# Editing a minibinder against a pyrimidine reductase family protein

The target was a pyrimidine reductase family protein from Geodermatophilaceae bacterium.

Target sequence: MRQLFPPPTGLLDDDGLDRAYGDEPADFLRINFVASADGASTLDGHAGGLGSPTDQQVLRLLRDRSDGILVGAGTARAESYRPLRDDPARSRARTGRGLARVPPLILVSRRLAIDPGEPIIANAVARTVIVTCAGSDRGRREALAAVTPVIVAGEDIVDLAAARSALAERGLRRLVCEGGPTLFSTALAAGIVDELCLTVSPMLTGPGAARIVDGHLQIDPVRLALRHLLEDDGYLFLRYAVDEGRP

Starting binder sequence: MIELEELMERLPKGYDREALEEYARGPEAGPALREVLAAKDREEISEDKALYRAMKILQEVRRARRAS

Computed backbone of the complex, before any changes:
Amino acid sequence: MRQLFPPPTGLLDDDGLDRAYGDEPADFLRINFVASADGASTLDGHAGGLGSPTDQQVLRLLRDRSDGILVGAGTARAESYRPLRDDPARSRARTGRGLARVPPLILVSRRLAIDPGEPIIANAVARTVIVTCAGSDRGRREALAAVTPVIVAGEDIVDLAAARSALAERGLRRLVCEGGPTLFSTALAAGIVDELCLTVSPMLTGPGAARIVDGHLQIDPVRLALRHLLEDDGYLFLRYAVDEGRP
Amino acid sequence: MIELEELMERLPKGYDREALEEYARGPEAGPALREVLAAKDREEISEDKALYRAMKILQEVRRARRAS
Repeated sequence: MRQLFPPPTGLLDDDGLDRAYGDEPADFLRINFVASADGASTLDGHAGGLGSPTDQQVLRLLRDRSDGILVGAGTARAESYRPLRDDPARSRARTGRGLARVPPLILVSRRLAIDPGEPIIANAVARTVIVTCAGSDRGRREALAAVTPVIVAGEDIVDLAAARSALAERGLRRLVCEGGPTLFSTALAAGIVDELCLTVSPMLTGPGAARIVDGHLQIDPVRLALRHLLEDDGYLFLRYAVDEGRP
Repeated sequence: MIELEELMERLPKGYDREALEEYARGPEAGPALREVLAAKDREEISEDKALYRAMKILQEVRRARRAS
């Protein structure tokens, strides 16, 4: 990994790469996405086709710096998410930083089409947190609440601002959101996104794939301030602060 | 000892797993992959670091085969 911005420029070791994503506030929501050079969020229906070993290294580094991992339940299913294990080397490093041994998954779902017996719920060492709204199916809420934490925020749609406050009360203050594009759109509309970590894949894929912000929700344009630009193997790694001063 | 198959299961969906498994059975990658798995088993590296190193080894073998 090479740092191109800010100065000094040059090669980063593992500690340098970790520091490049550091200095997060106590309460912080960052988004991590990969996109092609022409703006596709997937290749053949999956983000993994766009990524690289270094993109995966950054994804895991951002998880390791977080209290919890925020993702849409549909994306978690489509990308075959698994519960994080208690890996001794990782857990020692995290506790040495004052973090919990294992960050939980936080699944956002309005519909709650989630089986309480699924491994992502039943086998999680750090109990998976479910975020939903009052308009979700009550029977499904009750079934899930019997086996894992359930946060109800909002009425007909999930109120992500209220959900973030409820998560913070549980000690889940530093969050990395891994999408999908609809959840990212909802988070932007709620004004709760602090940072975008974007990997640009050196690839042209053509039309058909969703953009990283997608869905039916209309949002005002949001300005970004560049914090760093890193490069590896033609991949660009952008760290953008979200500018609260809207145009 | 963590098996190569278990490590490969943690690859992102849509990653070209079949091609990587072929390279992993080859002589170019096998010894280096065994050292990564041994370091993971000794708890010297995390599963995340083990996966990263494995992906880098396989990427280099893939490049070497494309160049020939």

Nothing here was measured experimentally: all structures and binding effects were computational predictions.

## 1. P12N and Y52I

The P12N/Y52I mutant improved predicted affinity for the target and became the working design. In binder helix 1, P12 had rested against target G48 and Q56, whereas asparagine only grazed Q56. In helix 4, Y52 had covered target P53 and Q57, and the smaller isoleucine lay against Q56 and Q57.

The binder shifted, gaining a hydrogen bond from its K56 to target Q57 and losing a salt bridge from its E9 to target R82. Binder R10 lost a backbone hydrogen bond to target R60 but also moved away from the like charge of R85. The new seating may have helped, though neither edit was tested alone.

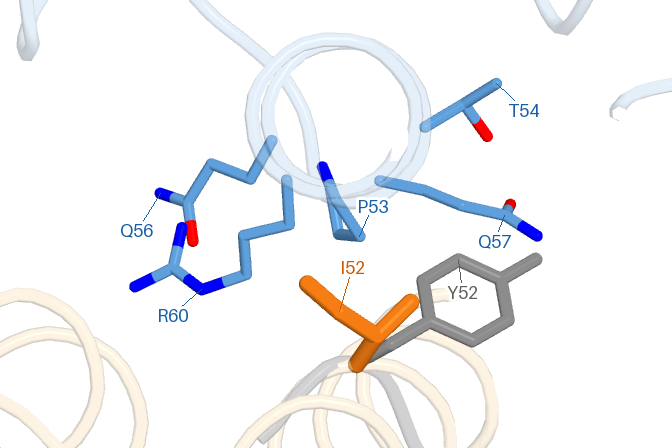
Y52I near target P53, T54, Q56, Q57 and R60, with the old side chain in gray, the new one in orange and target residues in blue. Throughout, dashed lines are the polar contacts of just the one model drawn; the description keeps to bonds found in a majority of the models.

## 2. A39K, I52Y and M55Q

Relative to the working design, A39K, I52Y and M55Q together lowered predicted affinity. Binder position 39, in helix 3, had no lasting target contact as either residue, and glutamine at 55 touched target P53 as methionine had. The restored tyrosine lay against target P53, T54 and Q57, giving up Q56.

Further along helix 4, binder K56 traded its hydrogen bond to target Q57 for a salt bridge with D232. Binder Q59 left target P53, and binder R63 lost its salt bridge with target D233. The bulkier ring may have displaced the helix.

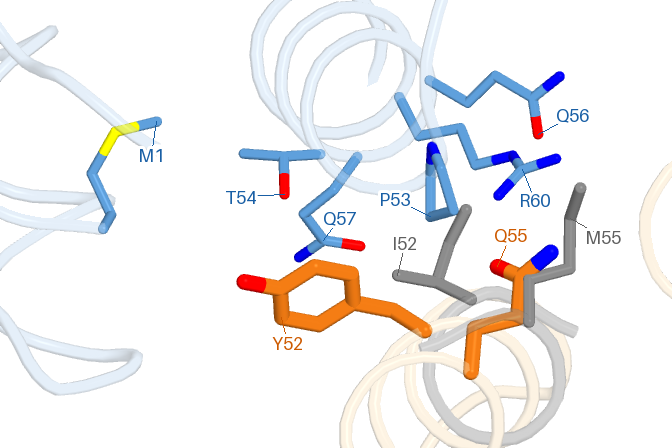
I52Y and M55Q with target M1, P53, T54, Q56, Q57 and R60.

## 3. K13R

The predicted affinity of the K13R mutant came out about even with the working design, which was retained. The lysine, in binder helix 1, had only brushed target R82, and with arginine there was a backbone hydrogen bond to that residue. The added bond brought no clear benefit.

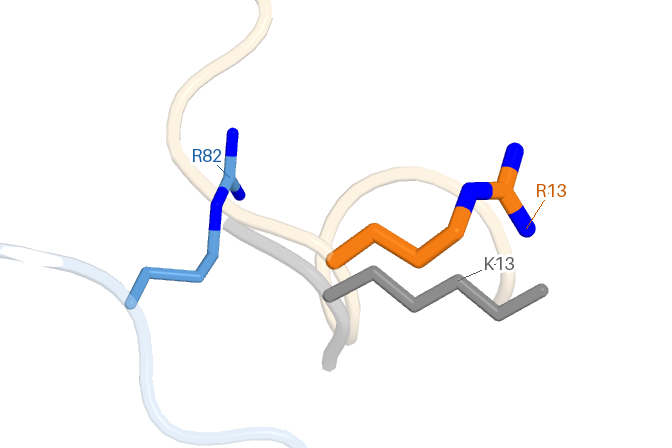
K13R beside target R82.

## 4. S46Q

The S46Q mutant was expected to bind more weakly than the working design. Binder S46, in the loop before helix 4, had sat against target R90, while the longer glutamine touched A89 instead. Binder E43 lost its backbone hydrogen bond to target R92, and a new contact between binder L51 and target R60 did not compensate. A small side chain appeared to fit this turn better.

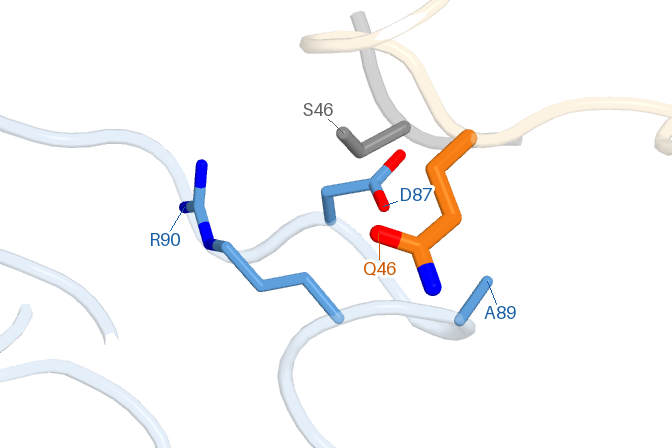
S46Q with target D87, A89 and R90.

## 5. D48A, I52V and M55Y

According to the prediction, D48A, I52V and M55Y made the binder far worse at holding the target. No reliable binding arrangement emerged, so the new contacts were unknown. In binder helix 4, D48 had formed salt bridges with target R60 and R90, which alanine cannot do. I52 had touched target Q56 and Q57, and M55 had touched P53. Losing the charge was a plausible cause, but the other two edits also reshaped the binding face.

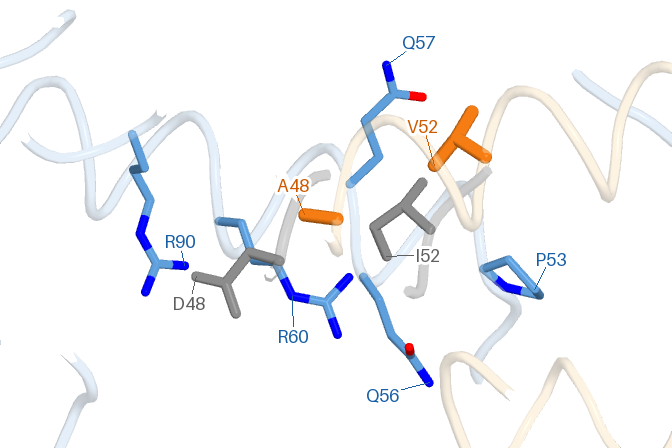
I52V and D48A with target P53, Q56, Q57, R60 and R90.

## 6. K13H and I52F

Combining K13H with I52F greatly weakened predicted affinity, and the binder could not be placed with confidence. Binder K13 had made only slight contact with target R82, whereas I52 had been seated against target Q56 and Q57. That made the rigid phenylalanine the likelier culprit, although tyrosine had been accommodated there and histidine could not be ruled out.

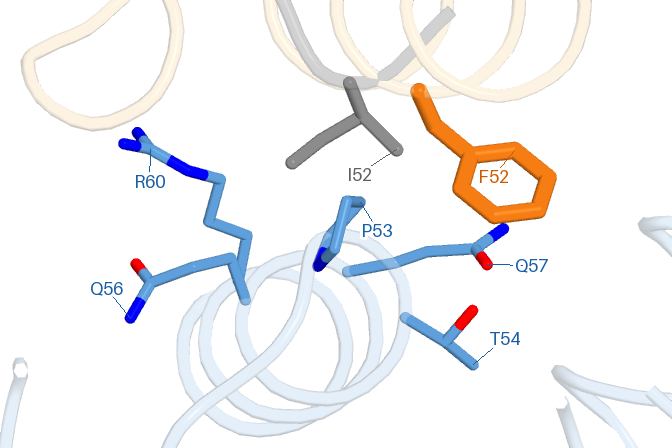
I52F with target P53, T54, Q56, Q57 and R60.

## 7. I45L and K56Q

With I45L and K56Q, predicted affinity fell below that of the working design. Binder loop position 45 skimmed target A89 as either isoleucine or leucine. In helix 4, glutamine kept the hydrogen bond that K56 had made to target Q57 but lost the contact with T54. Lysine's reach or charge may have mattered, or leucine may have altered the loop.

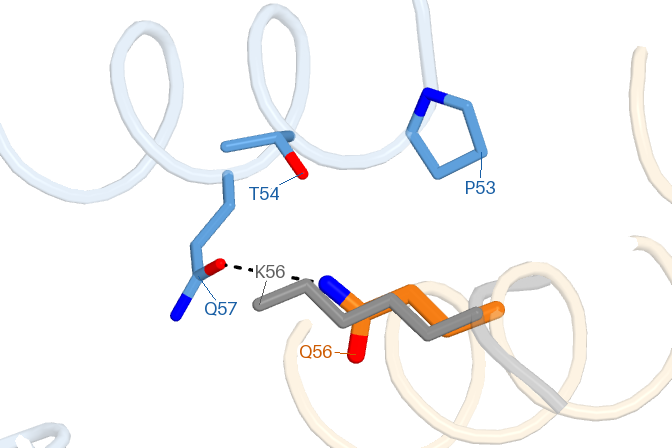
K56Q with target P53, T54 and Q57.

## 8. K13R, K40Y and E47D

The K13R/K40Y/E47D mutant came out ahead in predicted affinity and became the working design. In binder helix 3, K40 had by then no stable target contact, but tyrosine hydrogen-bonded to target R85 and D87. At the start of helix 4, D47 kept the backbone hydrogen bond that E47 had made to target D87. It also formed salt bridges with R85 and R90, as glutamate had in the starting design, despite lying near the like charge of D87.

Binder R13 lay along target S80 and R82, close to the latter's positive charge. Binder L51 gained contact with target R60, while binder E43 lost its contact with target P88 and its backbone bond to R92. Since K13R alone had been neutral, the new polar network around positions 40 and 47 was the likelier source of the gain.

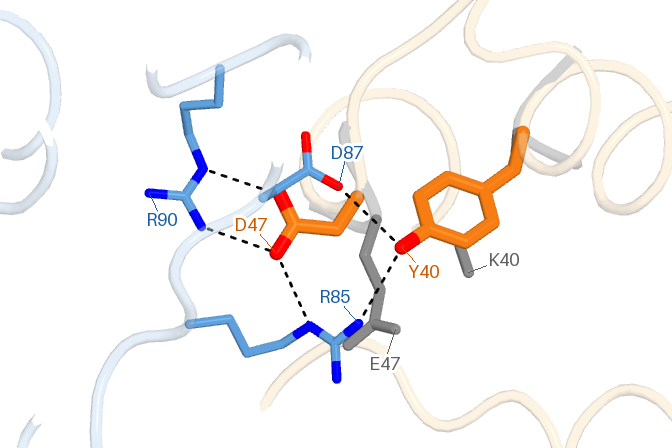
E47D and K40Y with target R85, D87 and R90.

## 9. R13T and Y40W

The R13T/Y40W mutant was expected to bind far more weakly than the working design, and its position on the target was uncertain. Binder R13 had lain against target S80 and R82, and binder Y40 had hydrogen-bonded to target R85 and D87. Tryptophan is larger and lacks the tyrosine hydroxyl, so it may have broken those bonds. Threonine's branched side chain could also have disturbed the end of helix 1.

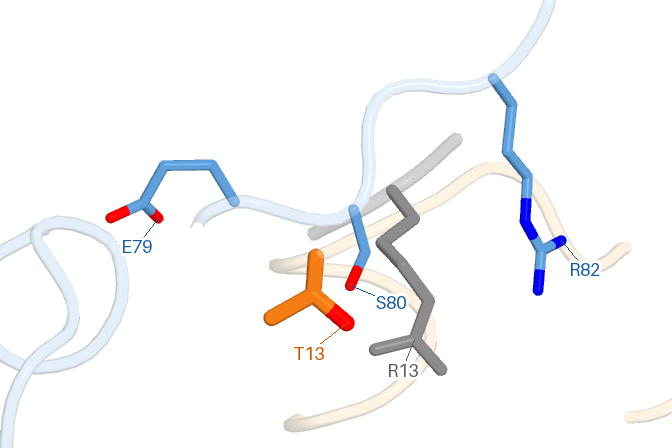
R13T, with the mutant overlaid on the earlier design's pose, near target E79, S80 and R82.

## 10. R13K, E43R and M55F

R13K, E43R and M55F together were predicted to make the binder much worse at holding the target. Lysine at binder position 13 kept contact with target S80 but not R82. Arginine at loop position 43 lost the glutamate's salt bridge with target R92 and found no other partner. Phenylalanine at 55 touched target P53 and Q56, as methionine had.

Binder Y40 also lost its hydrogen bond to target D87, and binder D47 its salt bridge with target R85. A positive charge at 43 may have unsettled this arginine-rich region, but the edits were not separated.

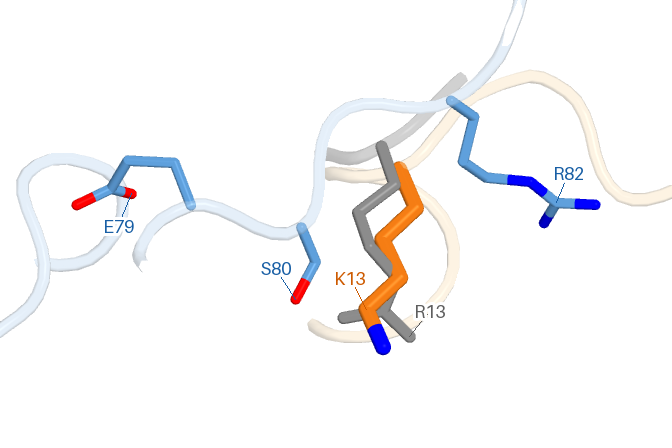
R13K with target E79, S80 and R82.

## 11. Q59Y

Q59Y left predicted affinity about as it was and was not carried forward. In binder helix 4, tyrosine preserved the glutamine's contact with target P53 and added a hydrogen bond to D233. The position had room for a ring, but the contacts did not explain why the extra bond earned nothing.

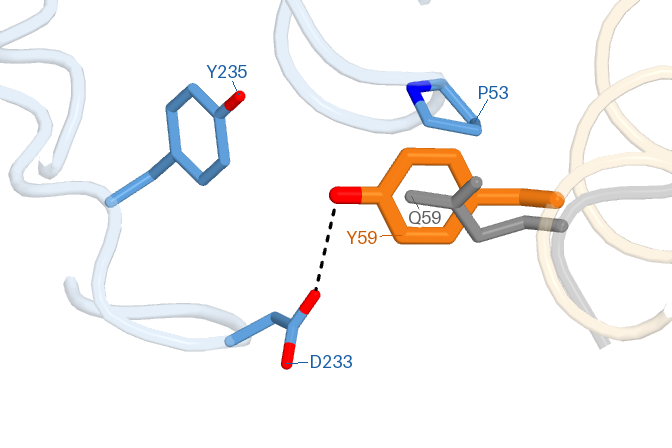
Q59Y with target P53, D233 and Y235.

## 12. R13G and M55L

Relative to the working design, R13G with M55L neither raised nor lowered predicted affinity appreciably, and neither edit was kept. Glycine at binder position 13 gave up the arginine's side-chain contacts with target S80 and R82 but made a backbone hydrogen bond to R82. Leucine at 55 matched methionine's contacts with target P53 and Q56. Binder D16 gained a salt bridge with target R82, while binder D47 lost one with R85. These changes may have balanced, and the arginine at 13 appeared dispensable.

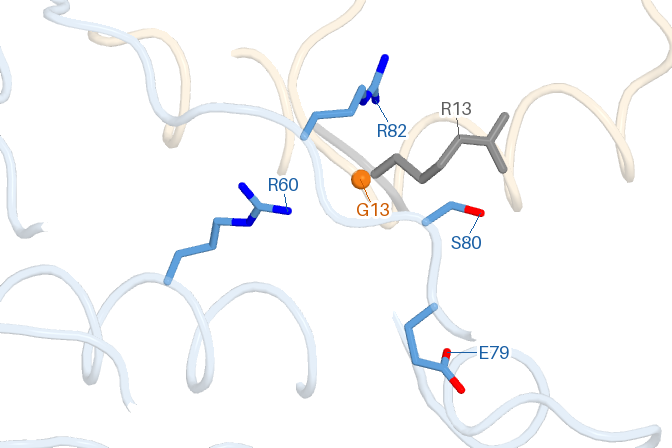
R13G with target R60, E79, S80 and R82.

## 13. Y40F, S46F and D48E

The Y40F/S46F/D48E mutant came out far behind the working design in predicted affinity, with no dependable model of the complex. Y40F removed the hydroxyl available for bonding to target R85 and D87. S46F put a large ring where serine had fitted against target R90. D48E kept the charge but lengthened the side chain that had bridged target R60 and R90. Any of the three could have been responsible.

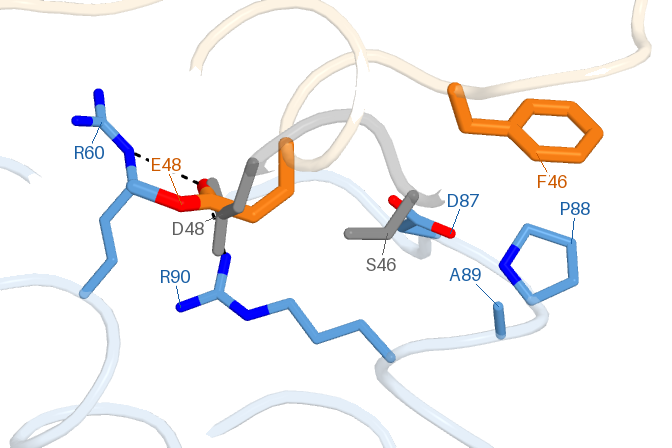
D48E and S46F with target R60, D87, P88, A89 and R90.

## 14. E43G

The E43G mutant was expected to bind more tightly and became the working design. Glutamate in this binder loop had formed a salt bridge with target R92, whereas glycine made no persistent target contact. Elsewhere, binder N12 settled against target Q56. The local contacts did not explain the gain, though glycine's backbone freedom may have eased the turn between helices 3 and 4.

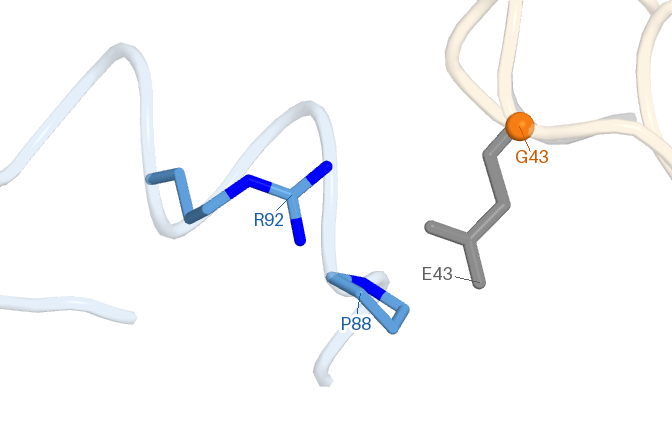
E43G with target P88 and R92.

## 15. M55V

According to the prediction, M55V made the binder far worse at holding the target, leaving it without a well-defined placement. Binder M55 had covered target P53 and Q56, contacts that leucine and phenylalanine had also made. Valine is shorter and branches next to the backbone, so it probably reached this patch poorly and may have destabilized helix 4.

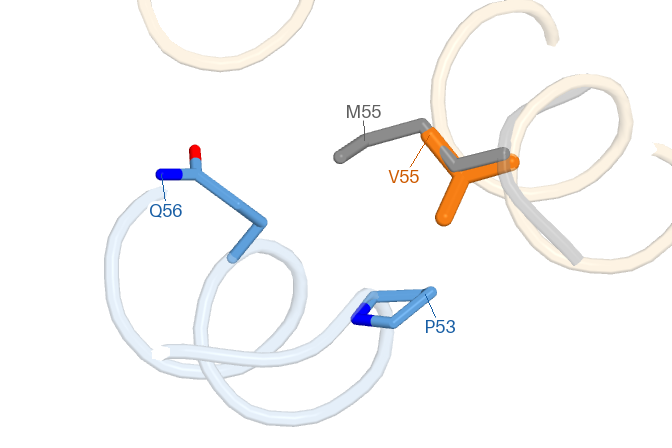
M55V, with the mutant overlaid on the earlier design's pose, near target P53 and Q56.

## 16. I52V and K56E

I52V with K56E sharply weakened predicted affinity, and no trustworthy bound arrangement was found. Valine shortened the binder side chain that had met target Q56 and Q57. Glutamate reversed the charge of the lysine that had hydrogen-bonded to Q57, and could not donate that bond. Both mutants containing I52V fared very poorly, but each carried other edits.

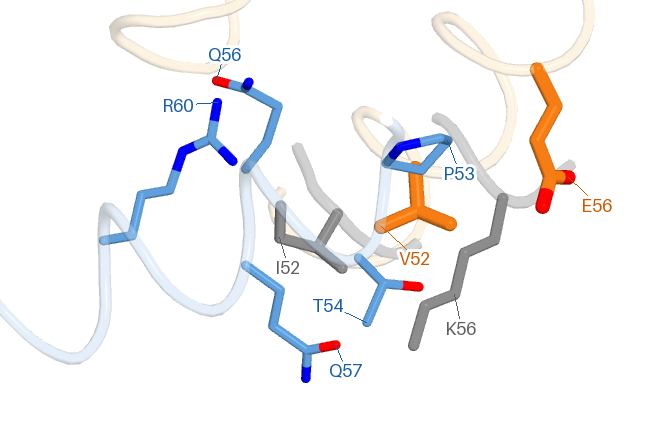
I52V and K56E with target P53, T54, Q56, Q57 and R60.

## What the predictions favored

The best design overall came from mutant 14 and carried P12N, K13R, K40Y, E43G, E47D and Y52I. It was predicted to bind far better than the start, with a confidently modelled interface.

Final binder sequence: MIELEELMERLNRGYDREALEEYARGPEAGPALREVLAAYDRGEISDDKALIRAMKILQEVRRARRAS

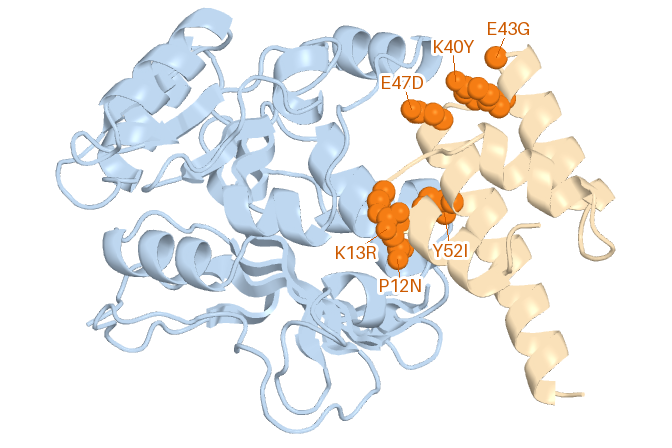
The final complex, with the target in pale blue, the binder in pale orange and side chains that differ from the start as orange spheres.

The predictions favored short acidic side chains facing the target's arginines, with binder D47 bridging R85 and R90 and binder D48 bridging R60 and R90. Around them, they favored a hydrogen-bonding tyrosine at binder position 40 for target R85 and D87, a small residue at 46, and glycine at 43.

Against the target helix bearing P53, Q56 and Q57, the preferred binder face had isoleucine at 52, methionine or possibly leucine at 55, and lysine at 56. Binder L51 touched target R60, and binder R63 paired with target D233. On the other flank, binder N12 hydrogen-bonded to target Q56 and R60, while target R82 met the backbone at binder positions 13 and 14 and the charge of binder D16. Positions 13 and 59 tolerated some variation.

The clearest things to avoid were valine at 55 and glutamine at 46, each tested alone. Combined edits also cautioned against valine or aromatic rings at 52, arginine at 43, and replacing Y40, D48 or K56. An added hydrogen bond did not by itself ensure better predicted binding.